# An antibody against a UPF0033 domain

A glutamine on a strand of this Sutterellaceae UPF0033 domain-containing protein is the site's most distinctive residue: the starting antibody's CDR-H3 loop pairs with its backbone and packs against it. Every structure and change in binding described here is computed, not measured.

Target: MSETEARLHADQEISVDGKCPEPVLKSARALRGMQSGDILKVICLDPVSVHDLKAFSDQTGNALLAQETEEAAGAVHYIHWLRKR

Starting Fv: VH: QVQLVQSGAEVKKPGSSVKVSCKASGGTFSRYPFSWVRQAPGQGLEWMGGITPKFGTTNYAQKFQGRVTITADESTSTAYMELSSLRSEDTAVYYCARGPPLPKRIINPIVGYFDIWGQGTTVTVSS VL: QSALTQPASVSASPGQSITISCTGTSSDIGGNNFVSWYQQHPGKAPKLLIFDVSKRPSGVSHRFSGSKSGNTASLTISGLQAEDEADYYCSSGVDINRLVFGTGTKVTVL

Computed backbone of the complex, before any changes:
């Protein structure tokens, strides 16, 4: 269990296999269905998601709590923790 | 055991820049995030921004975006903060501060707490 | 970004207990548990007393305790001693781009 997972819990989790702009679009869609203060965990394959979700957080006010990587089966996943505004 | 030693006091003119250094000794530099916090005379503490040295990831408080640049040199275990376009209200003590240790996979951590602080660097901006 | 609200000053006699409040909003204090408290003596750097709302780092006296309820965090100093006379600041780590400090509280030991 990561230190982030020990200190945060996700209220919803999504996986996004597509490239830009899919990580932002799917994160925005998921957040619309969530309550203020809920935490969304977003798991992406696209490394551009690190930049794009940071920009998304800055633009929308949904707080970005952490960004991390995870290696599984020879692939790098990019994990983003967002709190609904 | 772990110390953050900052560069000496500076007197600057309005419109100039200042670069403050923060050398970490007695510890592992790359495992920790570093932040810069300032305190104007008689005022409270104000977070300016931080860096994760291993990844070079920087985050800046909105107030300082565009004027502050935070860098790190892993080979010398030193973090730097440069503040440009100085004004008189930038007169303050500037602290570097170390956050909690990071797991290897953390690219961009939440700003949490600071357990080790530098001694502070006084920057005076006057005509 | 608005500072977290603290009382400007609190005073008490040696041996008494005091509580310092730190009030924010649902987006900072209410929304997370990354609340910390710092002690600052004149001319010195801040010293961490409490992190993650209620945890004490090694070497910090058990006289210091922290708690949070709603949008208000609290620091309690029990058995007040002369060396506790200092400024105290709360903070909340809001996200990767924001850490907000409180306005500061001067503690005077009478």
């Amino acid at each position: 269990m990561s230190e982030t997972e020990a200190r945060l819990h996700a209220d919803q989790e999504i996986s996004v296999d597509g490239k830009c702009p899919e990580p932002v679009l799917k994160s925005a869609r998921a957040l619309r269905g969530m309550q203020s203060g809920d935490i969304l965990k977003v798991i992406c394959l696209d490394p551009v998601s690190v930049h794009d979700l940071k920009a998304f957080s800055d633009q929308t006010g949904n707080a970005l709590l952490a960004q991390e990587t995870e290696e599984a089966a020879g692939a790098v996943h990019y994990i983003h923790w967002l709190r609904k505004r | 055991q772990v110390q953050l030693v900052q560069s000496g006091a500076e007197v600057k003119k309005p419109g100039s820049s200042v670069k403050v250094s923060c050398k970490a000794s007695g510890g592992t530099f790359s495992r920790y995030p570093f932040s810069w916090v300032r305190q104007a005379p008689g005022q409270g503490l104000e977070w300016m921004g931080g860096i994760t040295p291993k990844f070079g990831t920087t985050n800046y408080a909105q107030k300082f975006q565009g004027r502050v640049t935070i860098t790190a040199d892993e080979s010398t275990s030193t973090a730097y903060m440069e503040l440009s376009s100085l004004r008189s209200e930038d007169t303050a003590v500037y602290y570097c501060a170390r956050g909690p240790p990071l797991p290897k996979r953390i690219i961009n951590p939440i700003v949490g707490y600071f357990d080790i602080w530098g001694q502070g660097t006084t920057v005076t901006v006057s005509s | 970004q608005s500072a977290l609200t603290q009382p400007a000053s609190v005073s008490a006699s040696p041996g008494q207990s005091i509580t310092i409040s730190c009030t924010g909003t649902s987006s900072d204090i209410g929304g997370n548990n990354f609340v910390s408290w710092y002690q600052q003596h004149p001319g010195k750097a801040p010293k961490l007393l409490i992190f993650d709302v209620s945890k004490r780092p090694s070497g910090v006296s058990h006289r210091f305790s922290g708690s949070k309820s709603g949008n208000t965090a609290s620091l309690t100093i029990s058995g007040l001693q002369a060396e506790d006379e200092a400024d105290y600041y709360c903070s909340s780590g809001v996200d990767i781009n924001r850490l907000v400090f409180g306005t500061g509280t001067k503690v005077t030991v009478l």

Numbering is sequential along each chain. Antibody residues carry VH or VL; all others, like that glutamine, Gln67, are the target's.

## CDR-L3 and the heavy-chain loops

Problem: Would VL V94F with VL D95P be a predicted gain or loss for binding?

Solution: A large loss. VL Val94 grazes Ala63, Leu65 and Arg83, and VL Asp95 rests on Ala63. The variant has no reliable pose; added bulk or a rigid proline may distort CDR-L3.

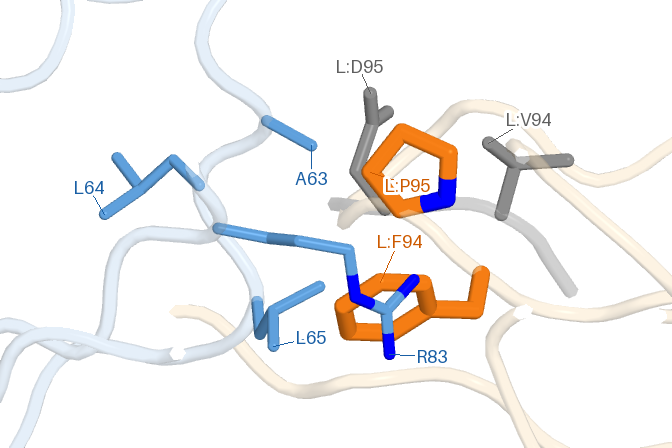
VL V94F and D95P laid onto the earlier pose near Ala63, Leu65 and Arg83, with old side chains gray, new ones orange and target residues blue. Only one of the repeated predictions is pictured each time, with dashes for its possible hydrogen bonds; only those that persist from model to model count as bonds in the text.

Problem: Could you tell me whether VH N59D with VH N108D improves predicted affinity?

Solution: No, it drops sharply. The asparagines hydrogen-bond to Lys54 and Gln67 respectively. Aspartate's side chain cannot donate such bonds and is costly to bury, but without a dependable pose the cause is uncertain.

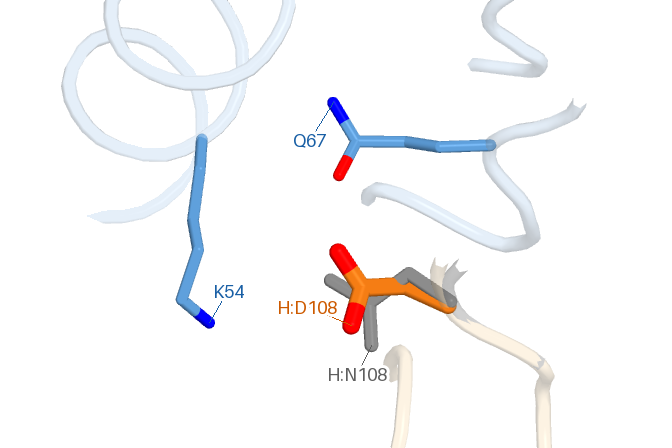
VH N108D near Lys54 and Gln67.

Problem: Do VH I106Y and VL D52L give better predicted affinity than the running best?

Solution: No, poorer. VH Ile106 lies against Glu68, and VL Asp52 forms a salt bridge with Arg7, which leucine cannot do. The variant's placement is uncertain.

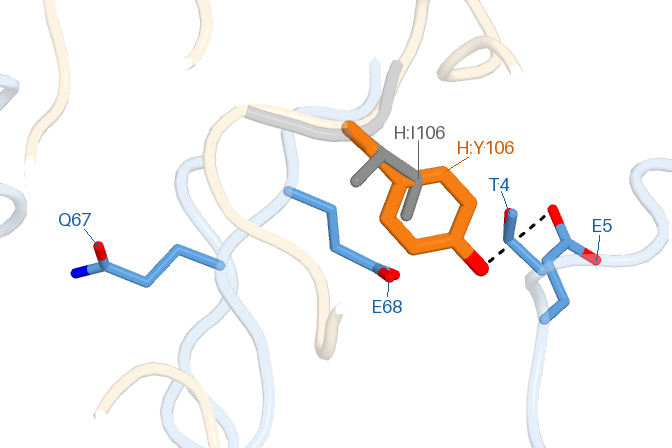
VH I106Y near Gln67 and Glu68.

Problem: Is the predicted effect of VH N59H with VH I106V positive, negative or null?

Solution: Negative. Histidine may fit the Lys54 hydrogen bond poorly, and valine offers Glu68 less surface, though no trustworthy pose confirms either idea.

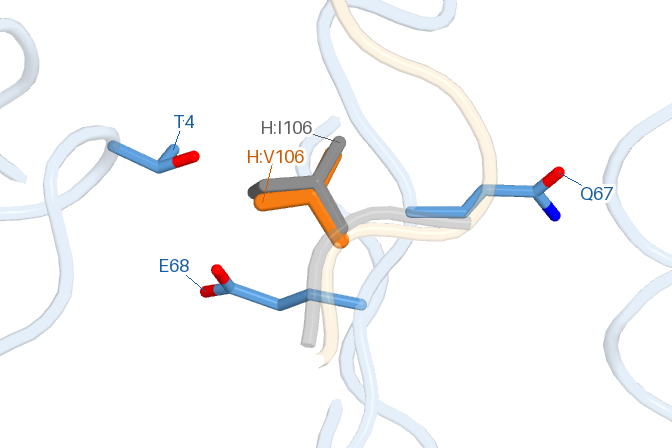
VH I106V near Gln67 and Glu68.

## CDR-H3 between strand and helix

Problem: How do VH P103S and VH R105Q alter modelled recognition of the target?

Solution: It improves, and this variant becomes the running best. VH Ser103 trades proline's packing on Glu3 for a backbone hydrogen bond, perhaps using the NH that proline lacks. VH Gln105 gives up arginine's Ser2 contact and extra bond to Thr69, but keeps the backbone pairing and packs against that threonine. Either mutation could be responsible.

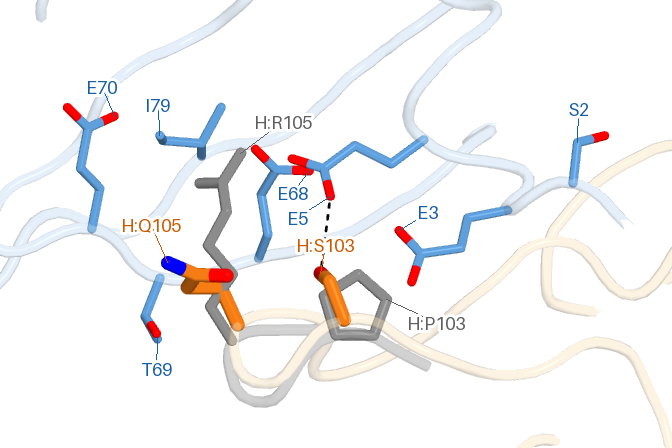
VH P103S and R105Q near Ser2, Glu3 and Thr69.

Problem: Would VH P101R with VH I106L be a predicted gain or loss?

Solution: A loss. VH Arg101, like the proline, only brushes Glu3. VH Ile106 sits against Glu5 and Glu68, whereas leucine makes glancing contacts here, suggesting that shape matters as well as hydrophobicity.

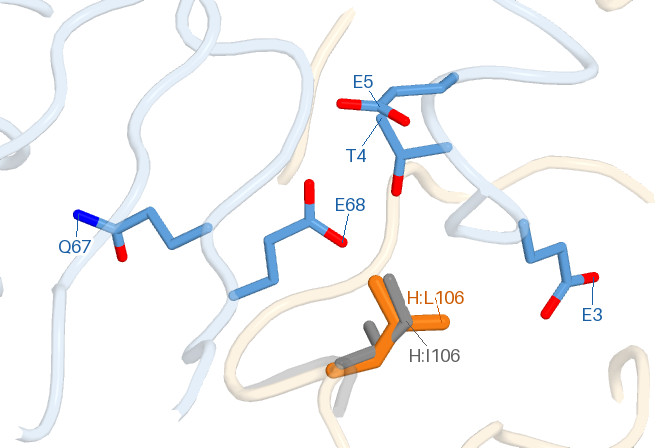
VH I106L near Glu5 and Glu68.

Problem: Could you tell me whether VH S103K with VH Y113Q improves predicted affinity?

Solution: No, it holds about steady, so the running best stands. VH Lys103 loses the backbone bond to Glu3 and forms no salt bridge. VH Gln113 skims Arg7, where tyrosine had no stable contact. New packing of VH Ile107 on Val50 may compensate.

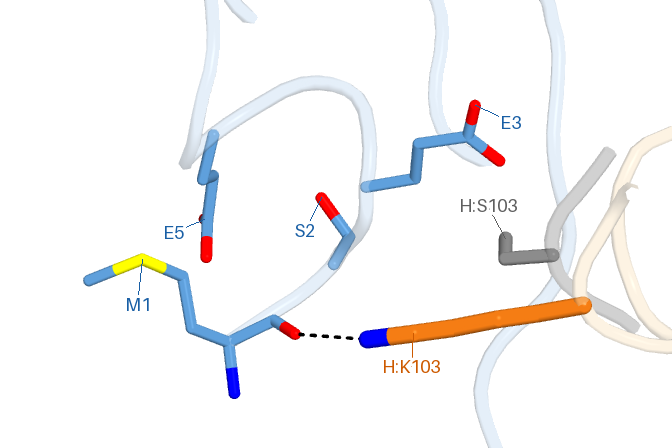
VH S103K near Ser2, Glu3 and Glu5.

Problem: Do VH P101A and VH N108V give better predicted affinity than the running best?

Solution: No, poorer. VH Ala101 still just grazes Glu3. VH Val108 keeps the backbone pairing with Gln67 but loses the side-chain hydrogen bond, so asparagine's amide may be missed.

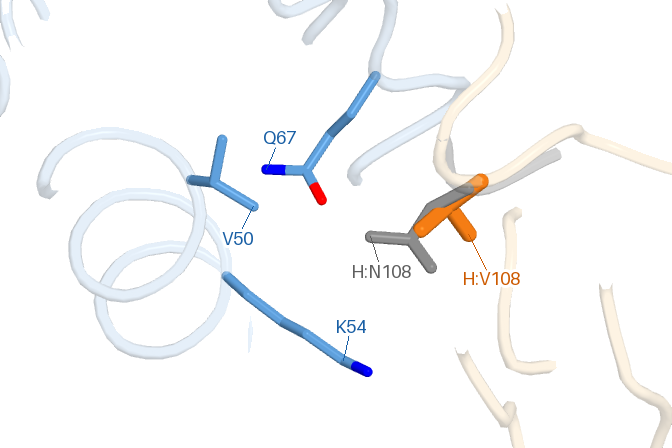
VH N108V near Val50, Lys54 and Gln67.

## Around Arg7, Leu65 and Gln67

Problem: Is the predicted effect of VL F34T with VL I96A positive, negative or null?

Solution: Negative. VL Thr34 loses phenylalanine's packing on Thr4 and Arg7. VL Ala96 keeps its backbone bond with Leu64 but no longer packs on Lys54, Leu64 or Leu65. The Arg7 salt bridge also goes. Both replacements seem too small.

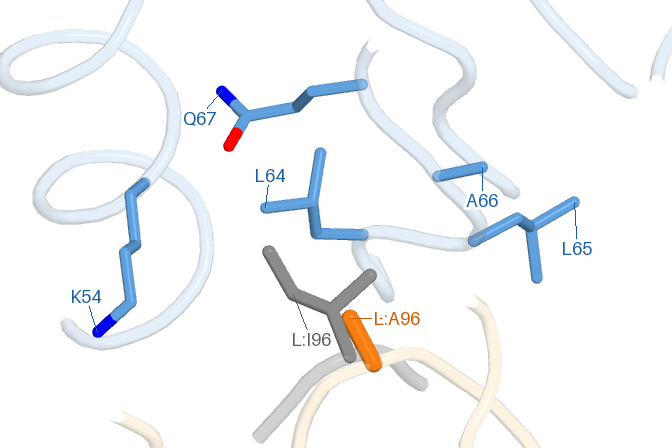
VL I96A near Lys54, Leu64 and Leu65.

Problem: How do VH P100K and VL D52L alter modelled recognition?

Solution: It worsens. VH Lys100 brushes Glu3 where proline brushed Thr4, VL Leu52 loses the Arg7 salt bridge, and the pose shifts. This second setback with D52L suggests that Arg7 favors an acidic partner.

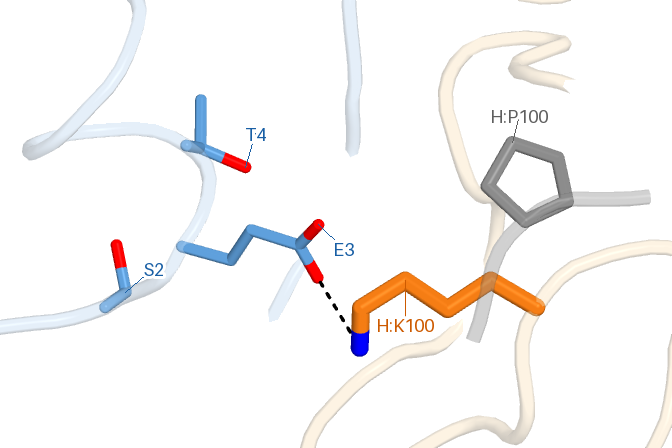
VH P100K near Glu3 and Thr4.

Problem: Would VH K104R with VH I110L be a predicted gain or loss?

Solution: A gain, and both are carried forward. Neither VH Lys104 nor its replacement holds a steady contact here. VH Leu110 retains the backbone bond and hydrophobic packing with Leu65 but leaves Thr4, while VH Asn108 regains packing on Gln67. These contacts do not clearly explain the gain.

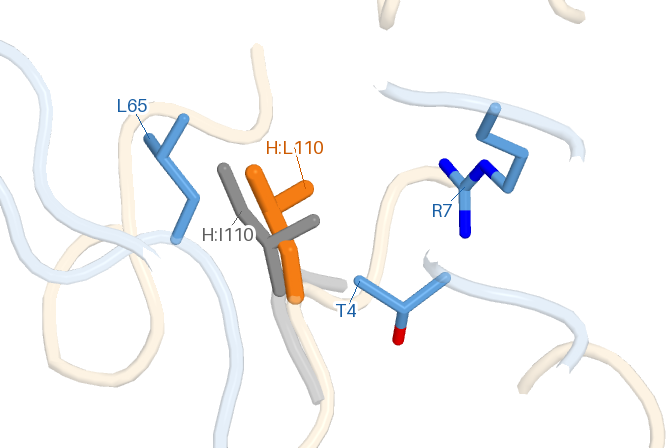
VH I110L near Thr4, Arg7 and Leu65.

Problem: Could you tell me whether VH S103W with VH N108S improves predicted affinity?

Solution: No, it falls steeply. VH Trp103 packs on Glu3, where serine now has no stable contact, and VH Ser108 keeps asparagine's kinds of contact with Gln67. The contacts leave the drop unexplained.

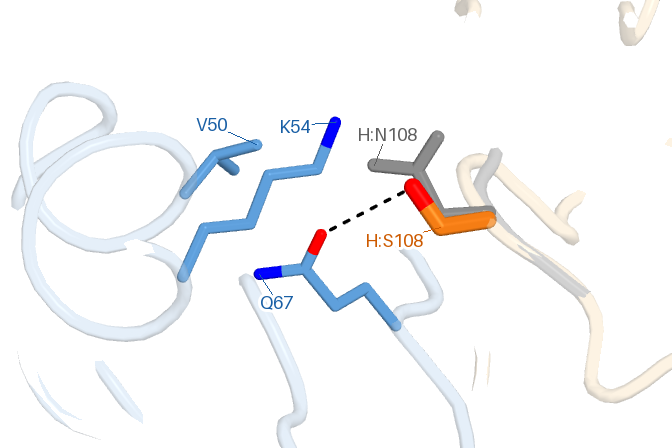
VH N108S near Val50, Lys54 and Gln67.

Problem: Do VH N108T and VL F34Y give better predicted affinity than the running best?

Solution: No, poorer. VH Thr108 still bonds to Gln67, and VL Tyr34 still lies against Arg7. However, VH Asn59 loses its hydrogen bond to Lys54, so the cost may be indirect.

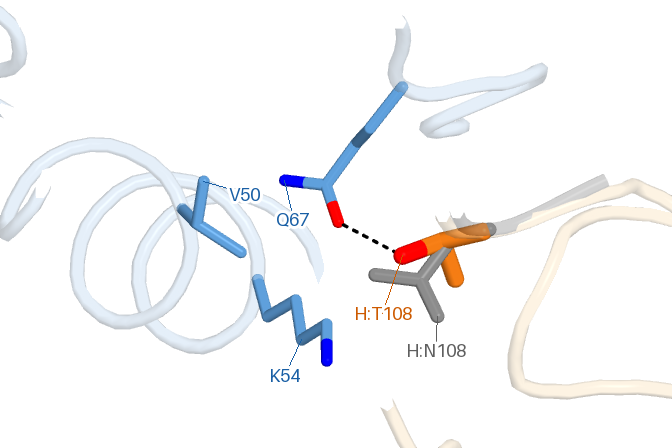
VH N108T near Val50, Lys54 and Gln67.

## The rims at Arg83 and Glu3

Problem: Is the predicted effect of VL G31L with VL D95N positive, negative or null?

Solution: Positive, and the running best takes both. VL Gly31 scarcely reaches Arg83, whereas leucine packs against it and Gly37, plausibly covering open surface. VL Asn95 keeps aspartate's contacts with Ala63 and Leu64 without bringing a charge to these nonpolar residues.

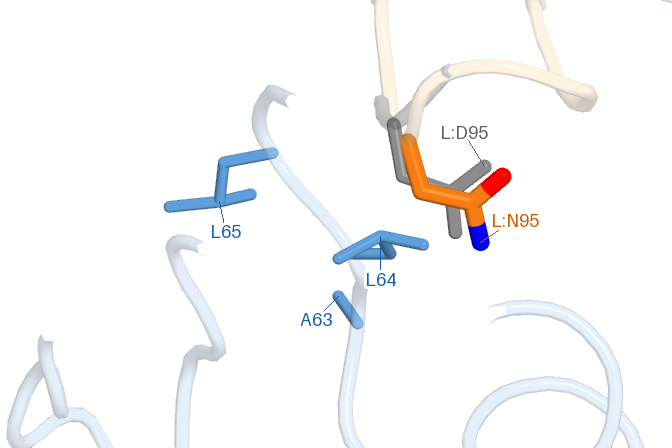
VL D95N near Ala63, Leu64 and Leu65.

Problem: How do VH L102S and VL L31G alter modelled recognition?

Solution: It worsens. VH Ser102 skims Glu3 where leucine skimmed Ser2. VL Gly31 makes a backbone hydrogen bond to Arg83, which apparently does not replace leucine's packing there and on Gly37.

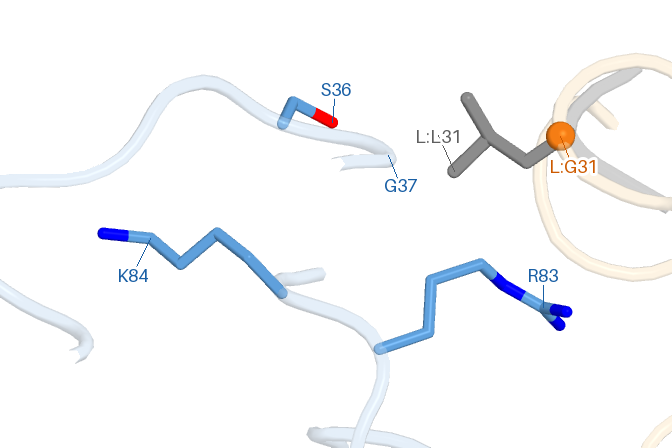
VL L31G near Gly37 and Arg83.

Problem: Would VH I106L with VL F51W be a predicted gain or loss?

Solution: A large loss. VH Leu106 preserves packing on Glu68, framework residue VL Trp51 loses a faint Glu3 contact, and VL Asn95 lifts off Leu64. These small changes hardly account for so large a drop.

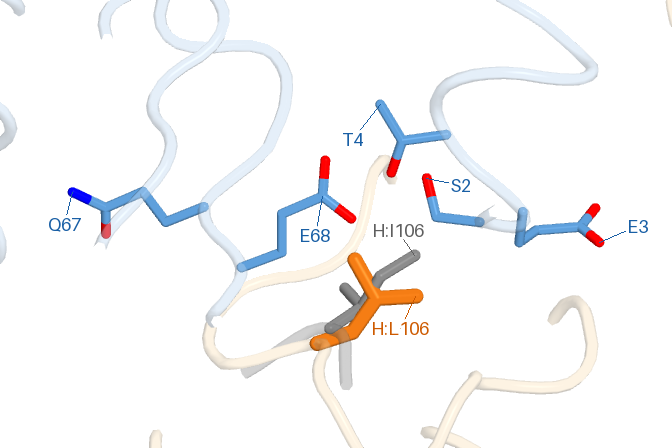
VH I106L near Gln67 and Glu68.

Problem: Could you tell me whether VH P101T with VL L31G improves predicted affinity?

Solution: No, it drops. VH Thr101 brushes Glu3 as proline does, while VL Gly31 again gives up packing on Gly37 and Arg83. That recurring loss points to the leucine's value, though no variant isolates it.

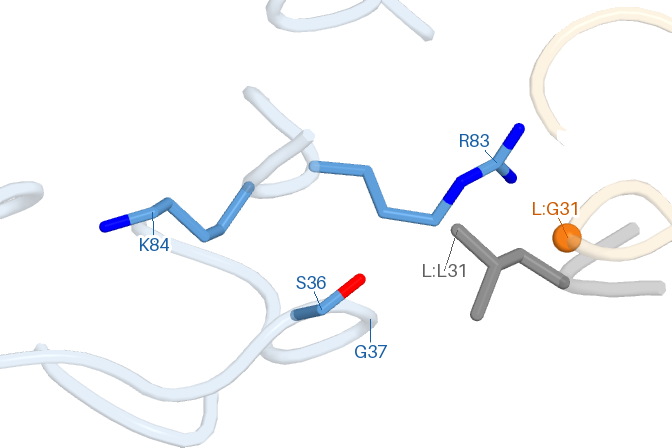
VL L31G beside Ser36, Gly37 and Arg83.

## The whole interface

The best design carries VH P103S, K104R, R105Q and I110L with VL G31L and D95N, and is predicted to bind far better than the start. In its confidently modelled complex, VH Arg104 forms a salt bridge with Glu68, a contact not seen when it was introduced.

Best Fv: VH: QVQLVQSGAEVKKPGSSVKVSCKASGGTFSRYPFSWVRQAPGQGLEWMGGITPKFGTTNYAQKFQGRVTITADESTSTAYMELSSLRSEDTAVYYCARGPPLSRQIINPLVGYFDIWGQGTTVTVSS VL: QSALTQPASVSASPGQSITISCTGTSSDIGLNNFVSWYQQHPGKAPKLLIFDVSKRPSGVSHRFSGSKSGNTASLTISGLQAEDEADYYCSSGVNINRLVFGTGTKVTVL

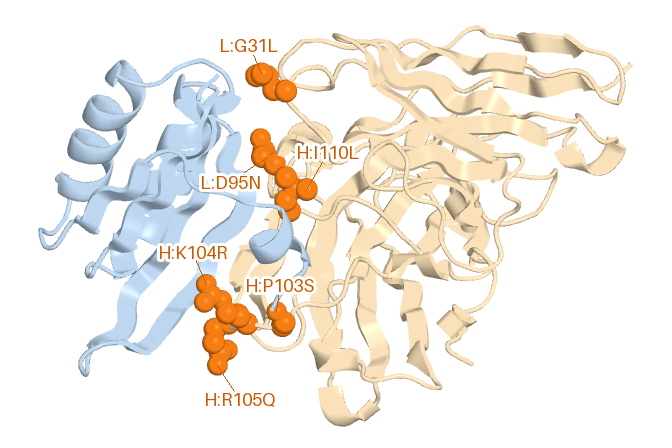
The final complex, with the target pale blue, the antibody pale orange and the changed side chains as orange spheres.

The predictions favor backbone pairing along the target's strand: VL Ile96 with Leu64, VH Leu110 with Leu65, VH Ile107 and VH Asn108 with Gln67, and VH Gln105 with Thr69. Around it, they favor aliphatic side chains at VH 106, VH 107, VH 110, VL 31 and VL 96, and neutral amides at VH 59 for Lys54 and VH 108 for Gln67. Arg7 appears best served by VL Phe34's ring and VL Asp52's charge.

Since mutations come in pairs, each preference is an inference. The predictions argue against replacing VH Asn108 or VH Ile106, even conservatively, removing the acid at VL 52, shrinking VL Phe34, VL Ile96 or VL Leu31, and putting phenylalanine and proline together at VL 94 and VL 95.